Client: What is the target?

Consultant: It is a CopC domain-containing protein from Marinicella, and this sequence may be just one domain of it: MNIKNFITTSLLLMSSLVMAHSDLDQSSPANGQTVNKPLNEIVLTFTQPVKLVQFELVSSDQQTVDTNFKPTLEDKTEFVIKLNSLDEDDYTVLWTIMGGDGHKSEGDFSFTLKQSKHSNHSNHH

Client: My starting design is a 92-residue minibinder: SEEIKQEIRQLRQKLQQLRQQFEQEPQDGPNLVRLLQFREQLQNMVDYLEFIKKVDESQGGDKEAAEEILKADQEMLALAEKIQEQIQKAQQ

Folding the sequences together gives this model.
């Protein structure tokens, strides 16, 4: 016996409209980039002012990484998400935006973090 | 905060306008294309309300905002049921 009818009926209004991830103009790191230095922030730049409603950073073992992301009501073209210290790994960013008309779009990109290993390993002349 | 509560009240006003437009359709009900357009507009408002909830929670929550959100949820559910009923009739 399950309670599903009224809540499920409202949820039928959810649509997974696939607006192209082309709403993202560019990112830092860029999709597919290998970063060879410590990474302190992720920057998302969109083609028009939007609300950033969800941001997730996921490591290769599928674990969500804590970030400083806080949603706000302000529409912006650029969002800077500060990061804590990250291990070397492959990462995926998942983002969701809402446009001025209330329409949602989502997308993702990936990058690899490899820090320099030159500290203390060049013990020579 | 007052900004969040104001946003919710504006959303409820837009919701009432959408409901009035829906109720003004021809006496046999709107055609399926129009019904799907009403459903899409309502879905956008539902999604916006969910975002307002996230912003309110990130600011520690506000009891008055929670009450306004509940009213908006109830109004959205009521309209959703009416639209879905008409969609089902239009598909028969």
């Amino acid at each position: 016996m399950n309670i599903k009818n009224f809540i499920t009926t409202s949820l039928l209004l959810m649509s997974s409209l696939v607006m192209a991830h082309s709403d993202l103009d560019q990112s830092s790191p860029a999709n597919g980039q290998t970063v060879n230095k410590p990474l302190n922030e992720i920057v998302l730049t969109f083609t028009q002012p939007v609300k950033l409603v969800q941001f997730e950073l996921v490591s290769s073992d599928q674990q969500t990484v804590d970030t400083n992301f806080k949603p706000t009501l302000e529409d912006k073209t650029e969002f800077v998400i500060k990061l804590n210290s990250l291990d070397e790994d492959d990462y995926t960013v998942l983002w969701t935006i809402m446009g001025g008309d209330g329409h949602k779009s989502e997308g993702d990109f990936s990058f690899t973090l490899k820090q320099s290993k030159h500290s203390n390993h060049s013990n020579h002349h | 905060s007052e900004e969040i509560k104001q946003e919710i009240r504006q959303l409820r006003q837009k919701l009432q306008q959408l409901r009035q437009q829906f109720e003004q359709e021809p006496q046999d009900g709107p055609n399926l294309v129009r019904l799907l357009q009403f459903r899409e507009q309502l879905q956008n408002m539902v999604d916006y309300l969910e975002f307002i909830k996230k912003v309110d929670e990130s600011q520690g929550g506000d009891k008055e905002a929670a009450e306004e959100i509940l009213k908006a949820d109830q109004e959205m559910l009521a309209l959703a049921e009416k639209i879905q009923e008409q969609i089902q009739k239009a598909q028969q």

Where does it sit?

Consultant: On strands and loops around the target's Lys51 to Val53, Pro71 to Glu74 and Met98 to Lys104. The binder's second helix makes most of the contact, and its first helix reaches the target's Leu73. All structures and binding effects here are computed, with no binder made or tested.

Client: How does a mutant with glutamate 40 to glutamine, lysine 54 to serine and leucine 77 to glutamate stack up against the start?

Consultant: Roughly level in predicted binding, so the start stays. On helix two, Lys54 hydrogen-bonds to the target's Gln54 and Val53 backbone, whereas the short serine only grazes Pro71. Those bonds therefore look dispensable. Position 40, on the same helix, loses a faint touch on the target's His103, and position 77, on helix three, makes no steady contact.

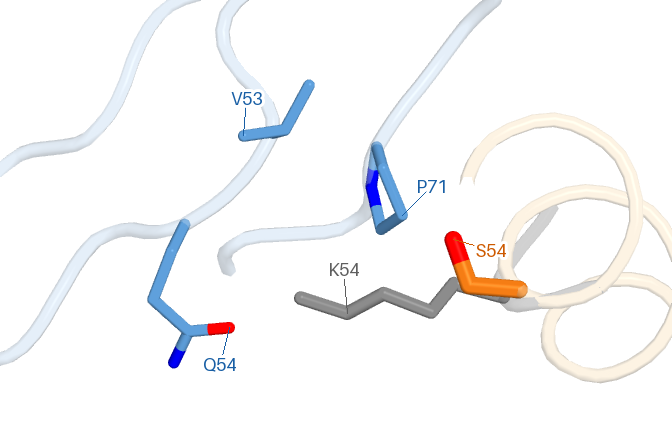
Lysine 54 to serine near the target's Val53, Gln54 and Pro71, with the old side chain gray, the new one orange and target residues blue. In every panel, a dashed line is a polar contact in that particular model; some don't hold up in repeat predictions, and the text doesn't count them.

Client: Tell me whether glutamate 40 to alanine, leucine 77 to glutamate and glutamate 81 to serine affect binding.

Consultant: They seem to: predicted binding weakens. Alanine gives up the light contact with the target's His103, but so does glutamine in the previous mutant, and neither helix-three position holds the target. The contacts don't explain the decline.

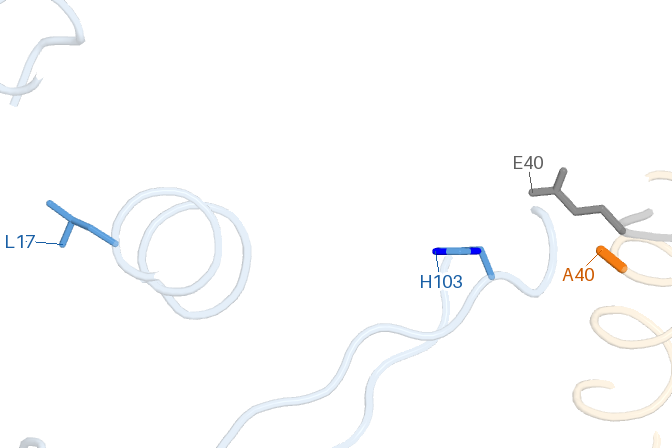
Glutamate 40 to alanine, with the target's Leu17 and His103.

Client: Would glutamate 7 to tyrosine, glutamate 40 to arginine and asparagine 44 to arginine hurt the binder's grip?

Consultant: Yes, they are predicted to weaken it greatly, leaving no reliable placement. Beforehand, Glu7 on helix one rests on the target's Leu73, and Asn44 on helix two lies against its Gly102. Larger side chains may crowd these spots, and two arginines may be unwelcome near the target's Lys104, but no single cause stands out.

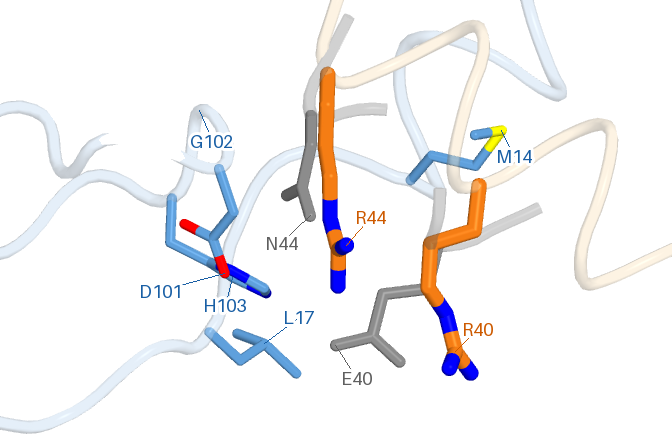
Asparagine 44 to arginine and glutamate 40 to arginine, with the target's Asp101, Gly102 and His103.

Client: Is a mutant with aspartate 47 to lysine, lysine 54 to leucine and valine 55 to threonine an improvement?

Consultant: No, it is a large predicted step backward, with no trustworthy complex. All three sit on helix two. Asp47 lies against the target's Lys104, so lysine could bring repulsion. Val55 covers the target's Pro71, Thr72 and Leu73, where threonine would put a hydroxyl among mostly nonpolar atoms. Leucine also cannot make Lys54's hydrogen bonds.

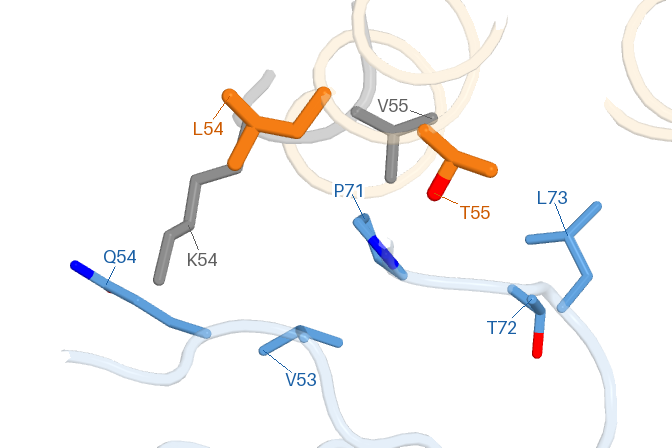
Valine 55 to threonine and lysine 54 to leucine, with the target's Val53, Gln54 and Pro71 to Leu73.

Client: Predict the outcome of lysine 54 to histidine and glutamate 81 to methionine on complex formation.

Consultant: They are predicted to leave it essentially unaffected. Histidine trades the hydrogen bonds for a brush with the target's Pro71, again suggesting they matter little, and Met81 makes no lasting contact. The pose shifts, bringing the binder's Gln43 onto the target's Leu12, and its Leu77 and Ala80 onto the target's Ile7, without evident benefit.

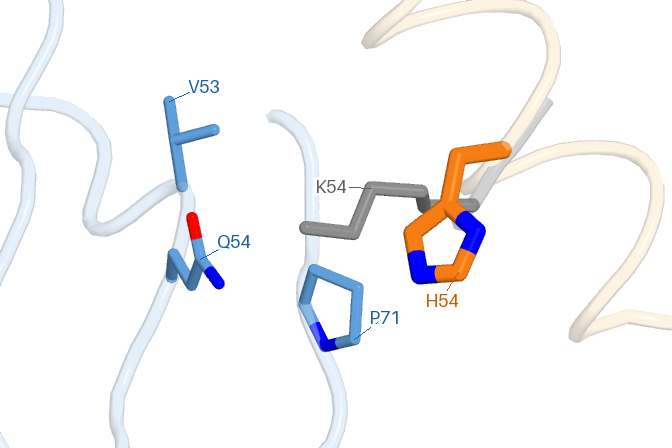
Lysine 54 to histidine, with the target's Val53, Gln54 and Pro71.

Client: If isoleucine 4 to glycine and glutamate 81 to glutamine were adopted, would they be worth keeping?

Consultant: Not especially; predicted binding barely changes. Position 4, on helix one, only skims the target's Leu73 with either residue, and Gln81 stays clear. The binder's Glu3 loses its contact with Leu73, so this end of the helix seems to contribute little.

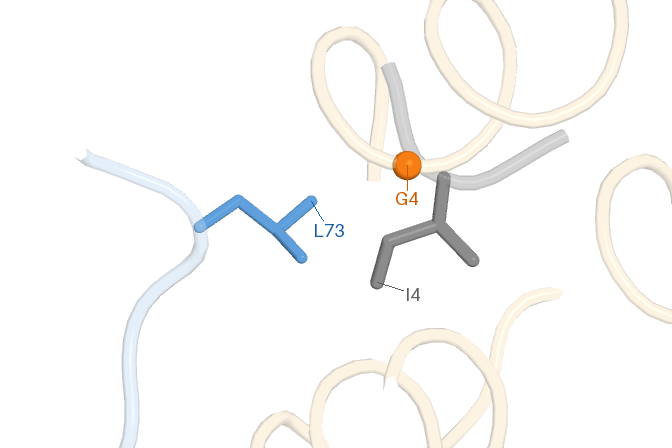
Isoleucine 4 to glycine beside the target's Leu73.

Client: How do glutamate 7 to glutamine and aspartate 47 to glutamate compare with the best design so far, still the start?

Consultant: They fall behind it in predicted binding. Gln7 keeps the contact with the target's Leu73. Glu47, however, only brushes the target's Met98, Gly102 and Lys104, where aspartate sits against Lys104, and the binder's Asn44 leaves Gly102. The charge at 47 is unchanged, so the extra length may be the trouble, though Gln7 could contribute.

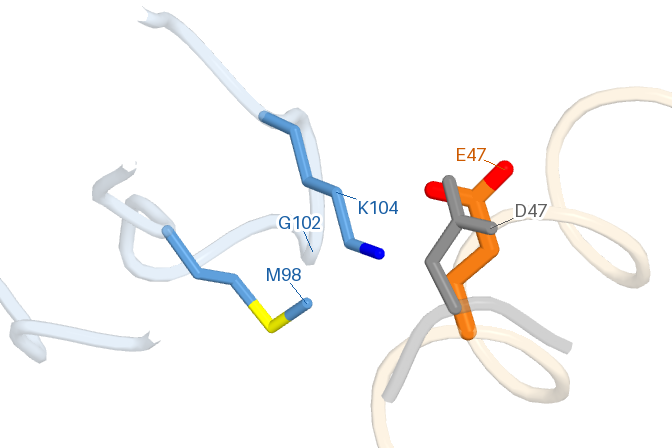
Aspartate 47 to glutamate, with the target's Met98, Gly102 and Lys104.

Client: Do glutamate 3 to glutamine and tyrosine 48 to leucine affect binding?

Consultant: They seem to: predicted binding improves, and this becomes the best design so far. Leu48, on helix two, keeps tyrosine's contacts with the target's Lys51 and Met98, while Gln3 loosens on Leu73 and grazes Glu74. The binder shifts. Its Glu7 gains a salt bridge to the target's Lys51, though it also nears the like-charged Asp75, and its Lys14 hydrogen-bonds to the target's Gly100 backbone. Its Val55 leaves Pro71 and Thr72. The smaller leucine may allow better seating, but the two replacements share the credit.

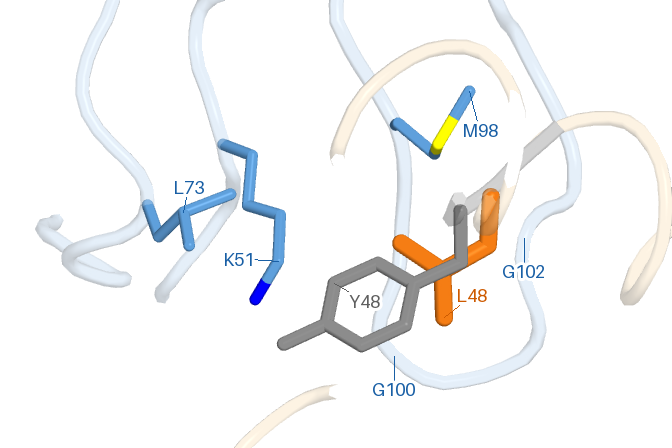
Tyrosine 48 to leucine, with the target's Lys51, Leu73 and Met98.

Client: Building on that, would valine 46 to glutamine, leucine 70 to tyrosine and aspartate 73 to tryptophan hurt the grip?

Consultant: No, predicted binding holds steady, and they are not carried forward. The pose moves, but position 46 on helix two and positions 70 and 73 on helix three have no steady target contact before or after.

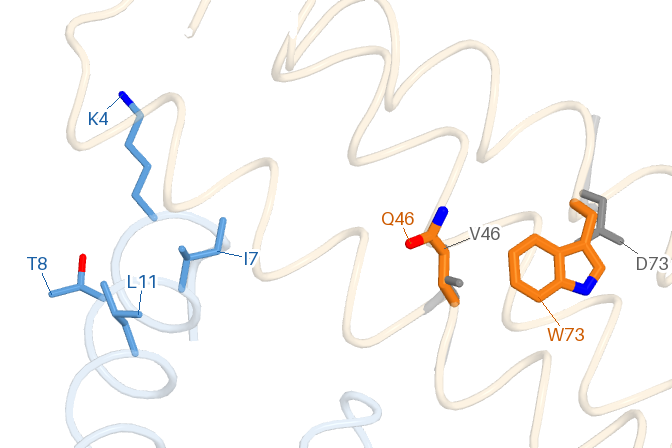
Aspartate 73 to tryptophan and valine 46 to glutamine, with the target's Lys4, Ile7, Thr8 and Leu11.

Client: Are isoleucine 4 to valine and glutamine 74 to aspartate an improvement?

Consultant: No, they are predicted to be on par. The binder's Ile4 now rests on the target's Leu73, and valine, also nonpolar, does the same. The binder's Gln3 joins it as the pose shifts, while its position 74, on helix three, stays off the target.

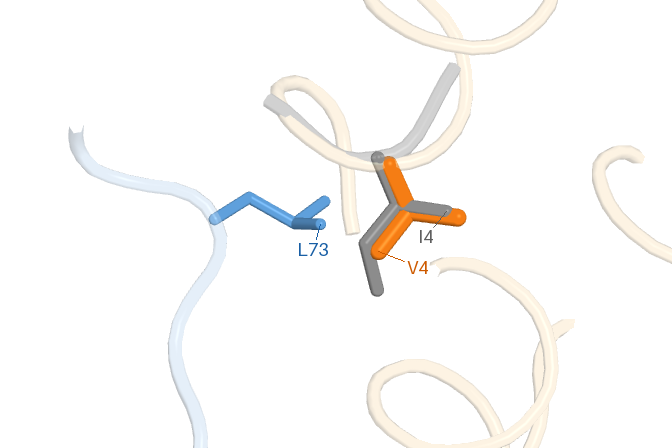
Isoleucine 4 to valine beside the target's Leu73, with the old binder laid onto the new pose.

Client: What do aspartate 47 to leucine and phenylalanine 51 to tryptophan do to complex formation?

Consultant: It is predicted to be strongly disfavoured, with no dependable pose. The binder's Phe51, central on helix two, nestles among the target's Lys51, Val53, Pro71, Leu73 and Met98. Tryptophan may be too large for that space. Leucine at 47 also removes a negative charge near the target's Lys104, so either could be responsible.

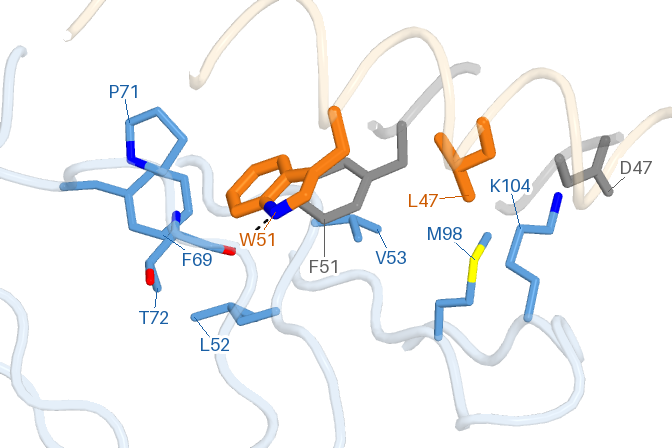
Phenylalanine 51 to tryptophan and aspartate 47 to leucine, with target residues including Val53, Pro71, Met98 and Lys104.

Client: Would lysine 14 to glutamine, glutamine 43 to arginine and asparagine 44 to leucine be worth keeping?

Consultant: No, predicted binding declines. Gln14, on helix one, loses the hydrogen bond to the target's Gly100. On helix two, position 43 has no steady contact either way, and Leu44 still lies against the target's Gly102 and His103, though it cannot offer that polar turn a side-chain hydrogen bond. The pose shifts and the binder's Phe51 loses the target's Met98, which may add to the cost.

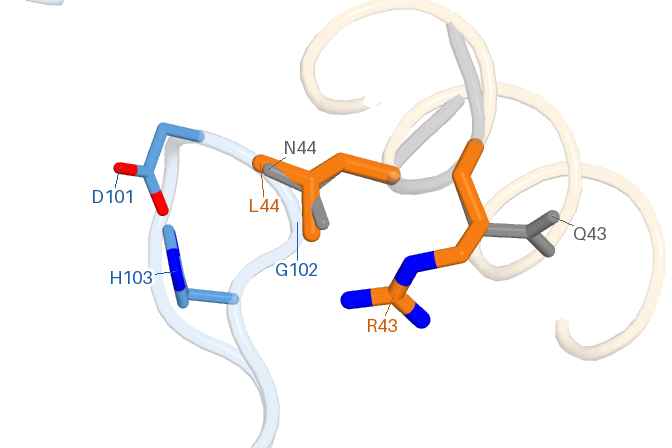
Asparagine 44 to leucine and glutamine 43 to arginine near the target's Asp101 to His103, with the old binder laid onto the new pose.

Client: How do arginine 39 to alanine and asparagine 44 to histidine stack up?

Consultant: Roughly level in the predictions, so neither is kept. In a shifted pose, His44 retains the target's Gly102 and His103 and adds a hydrogen bond to the latter. Ala39, on helix two, gains a glancing contact with the target's Ile7. An extra hydrogen bond need not pay, perhaps because water offers one too.

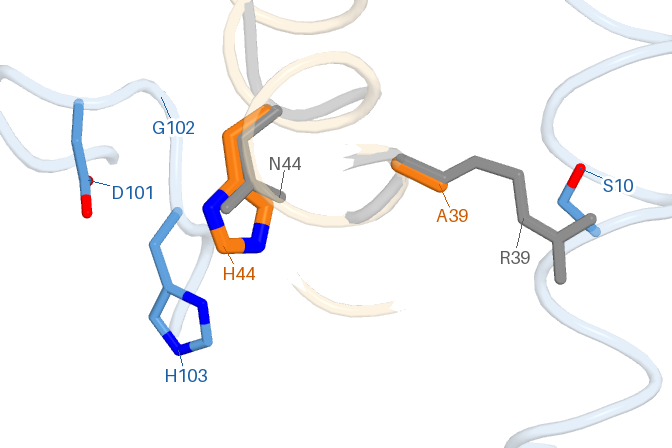
Asparagine 44 to histidine and arginine 39 to alanine near the target's Ser10, Gly102 and His103, with the old binder laid onto the new pose.

Client: Tell me whether leucine 48 to tyrosine and phenylalanine 51 to valine affect binding.

Consultant: They seem to: predicted binding weakens sharply. Valine reaches only the target's Val53 and Met98, giving up Lys51, Pro71 and Leu73. The restored Tyr48 adds Leu73 to its contacts, and the binder's Val55 regains Pro71, but the shift costs its Ile4 contact and Glu7 salt bridge. Losing the central ring is a plausible cause, although the change also undoes part of the earlier winning pair.

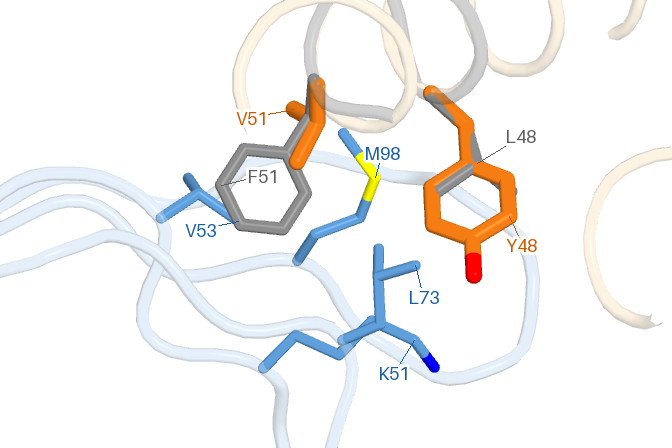
Phenylalanine 51 to valine and leucine 48 to tyrosine near the target's Lys51, Val53, Leu73 and Met98, with the old binder laid onto the new pose.

Client: Would isoleucine 4 to alanine, glutamate 7 to methionine and aspartate 73 to tryptophan hurt the grip?

Consultant: No, they are predicted to improve it, making this the best design so far. Met7 stays on the target's Leu73, dropping both the salt bridge to Lys51 and the closeness to Asp75. A flexible, nonpolar side chain plausibly suits that leucine better. Ala4 only skims Leu73, and the binder's Trp73 has no steady contact. As the pose shifts, the binder's Gln3 settles on Leu73 and its Val55 on Pro71, while its Lys14 loses the hydrogen bond. Methionine is a likely contributor, but no mutant isolates it.

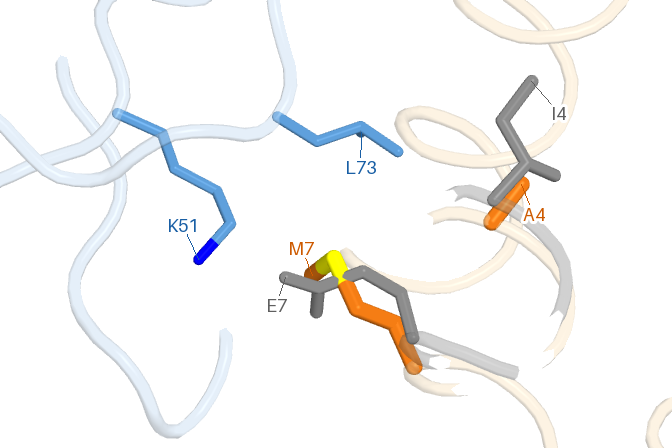
Glutamate 7 to methionine and isoleucine 4 to alanine, with the target's Lys51 and Leu73.

Client: Are glutamine 3 to isoleucine, asparagine 44 to glutamine and valine 55 to leucine an improvement on that?

Consultant: No, they are a big predicted step backward, and the placement becomes uncertain. All three alter existing contacts: Gln3 with the target's Leu73, Asn44 with Gly102 and His103, and Val55 with Pro71 to Leu73. The longer side chains at 44 and 55 might push helix two away.

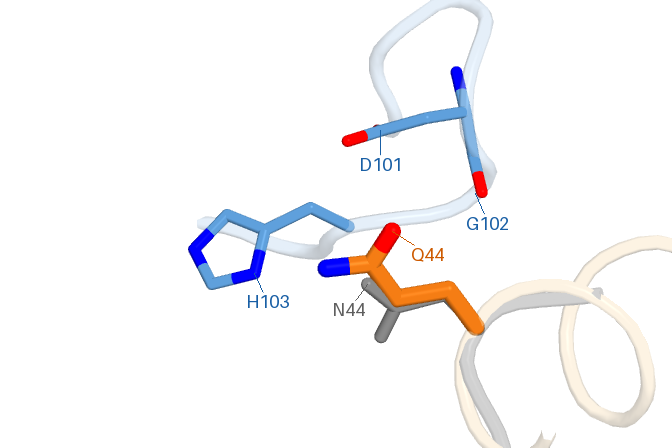
Asparagine 44 to glutamine near the target's Asp101 to His103, with the mutant laid onto the earlier design's pose.

Client: Predict the outcome of asparagine 44 to leucine and phenylalanine 51 to tryptophan.

Consultant: Complex formation is predicted to be heavily disfavoured, with no convincing arrangement. Asn44 lies on the target's Gly102 and His103, and Phe51 now touches the target's Thr72 as well as its earlier partners. Leu44 appears earlier with a milder decline, whereas both tryptophan 51 mutants lose their pose. That points toward an oversized ring without proving it.

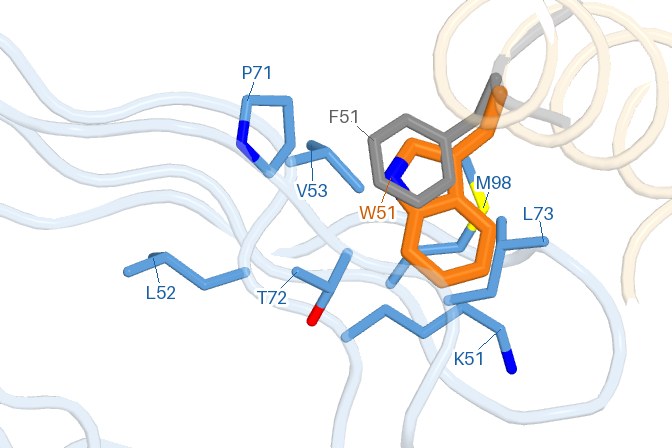
Phenylalanine 51 to tryptophan among target residues including Lys51, Val53, Pro71, Leu73 and Met98, with the mutant laid onto the earlier design's pose.

Client: Which design comes out best overall?

Consultant: The one carrying glutamate 3 to glutamine, isoleucine 4 to alanine, glutamate 7 to methionine, tyrosine 48 to leucine and aspartate 73 to tryptophan. It is predicted to bind far better than the start, with a confidently modelled interface. Its sequence is: SEQAKQMIRQLRQKLQQLRQQFEQEPQDGPNLVRLLQFREQLQNMVDLLEFIKKVDESQGGDKEAAEEILKAWQEMLALAEKIQEQIQKAQQ

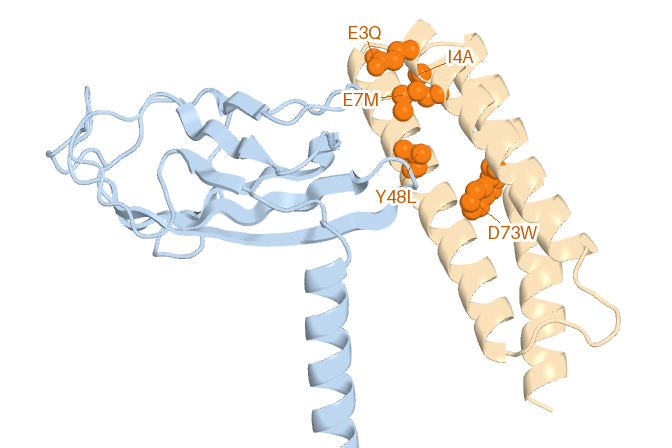
The whole final complex, with the target pale blue, the binder pale orange and the side chains that differ from the start as orange spheres.

Client: So what does this target want from a binder?

Consultant: The predictions favor a close, largely nonpolar fit. At its centre is the binder's Phe51, with Leu48 against the target's Lys51 and Met98. The binder's Gln3, Met7, Ile52 and Val55 gather around the target's Leu73. At the other end, compact polar residues suit the site: Asn44, or histidine, against the target's Gly102 and His103, and Asp47 beside its Lys104.

The binder's position 4 tolerates smaller residues, position 54 can do without its hydrogen bonds, and helix three offers little direct contact. The predictions argue against enlarging or shrinking Phe51, replacing Asp47 or Val55, or putting arginine, glutamine or leucine at 44, although each of those warnings comes from mutants with several replacements.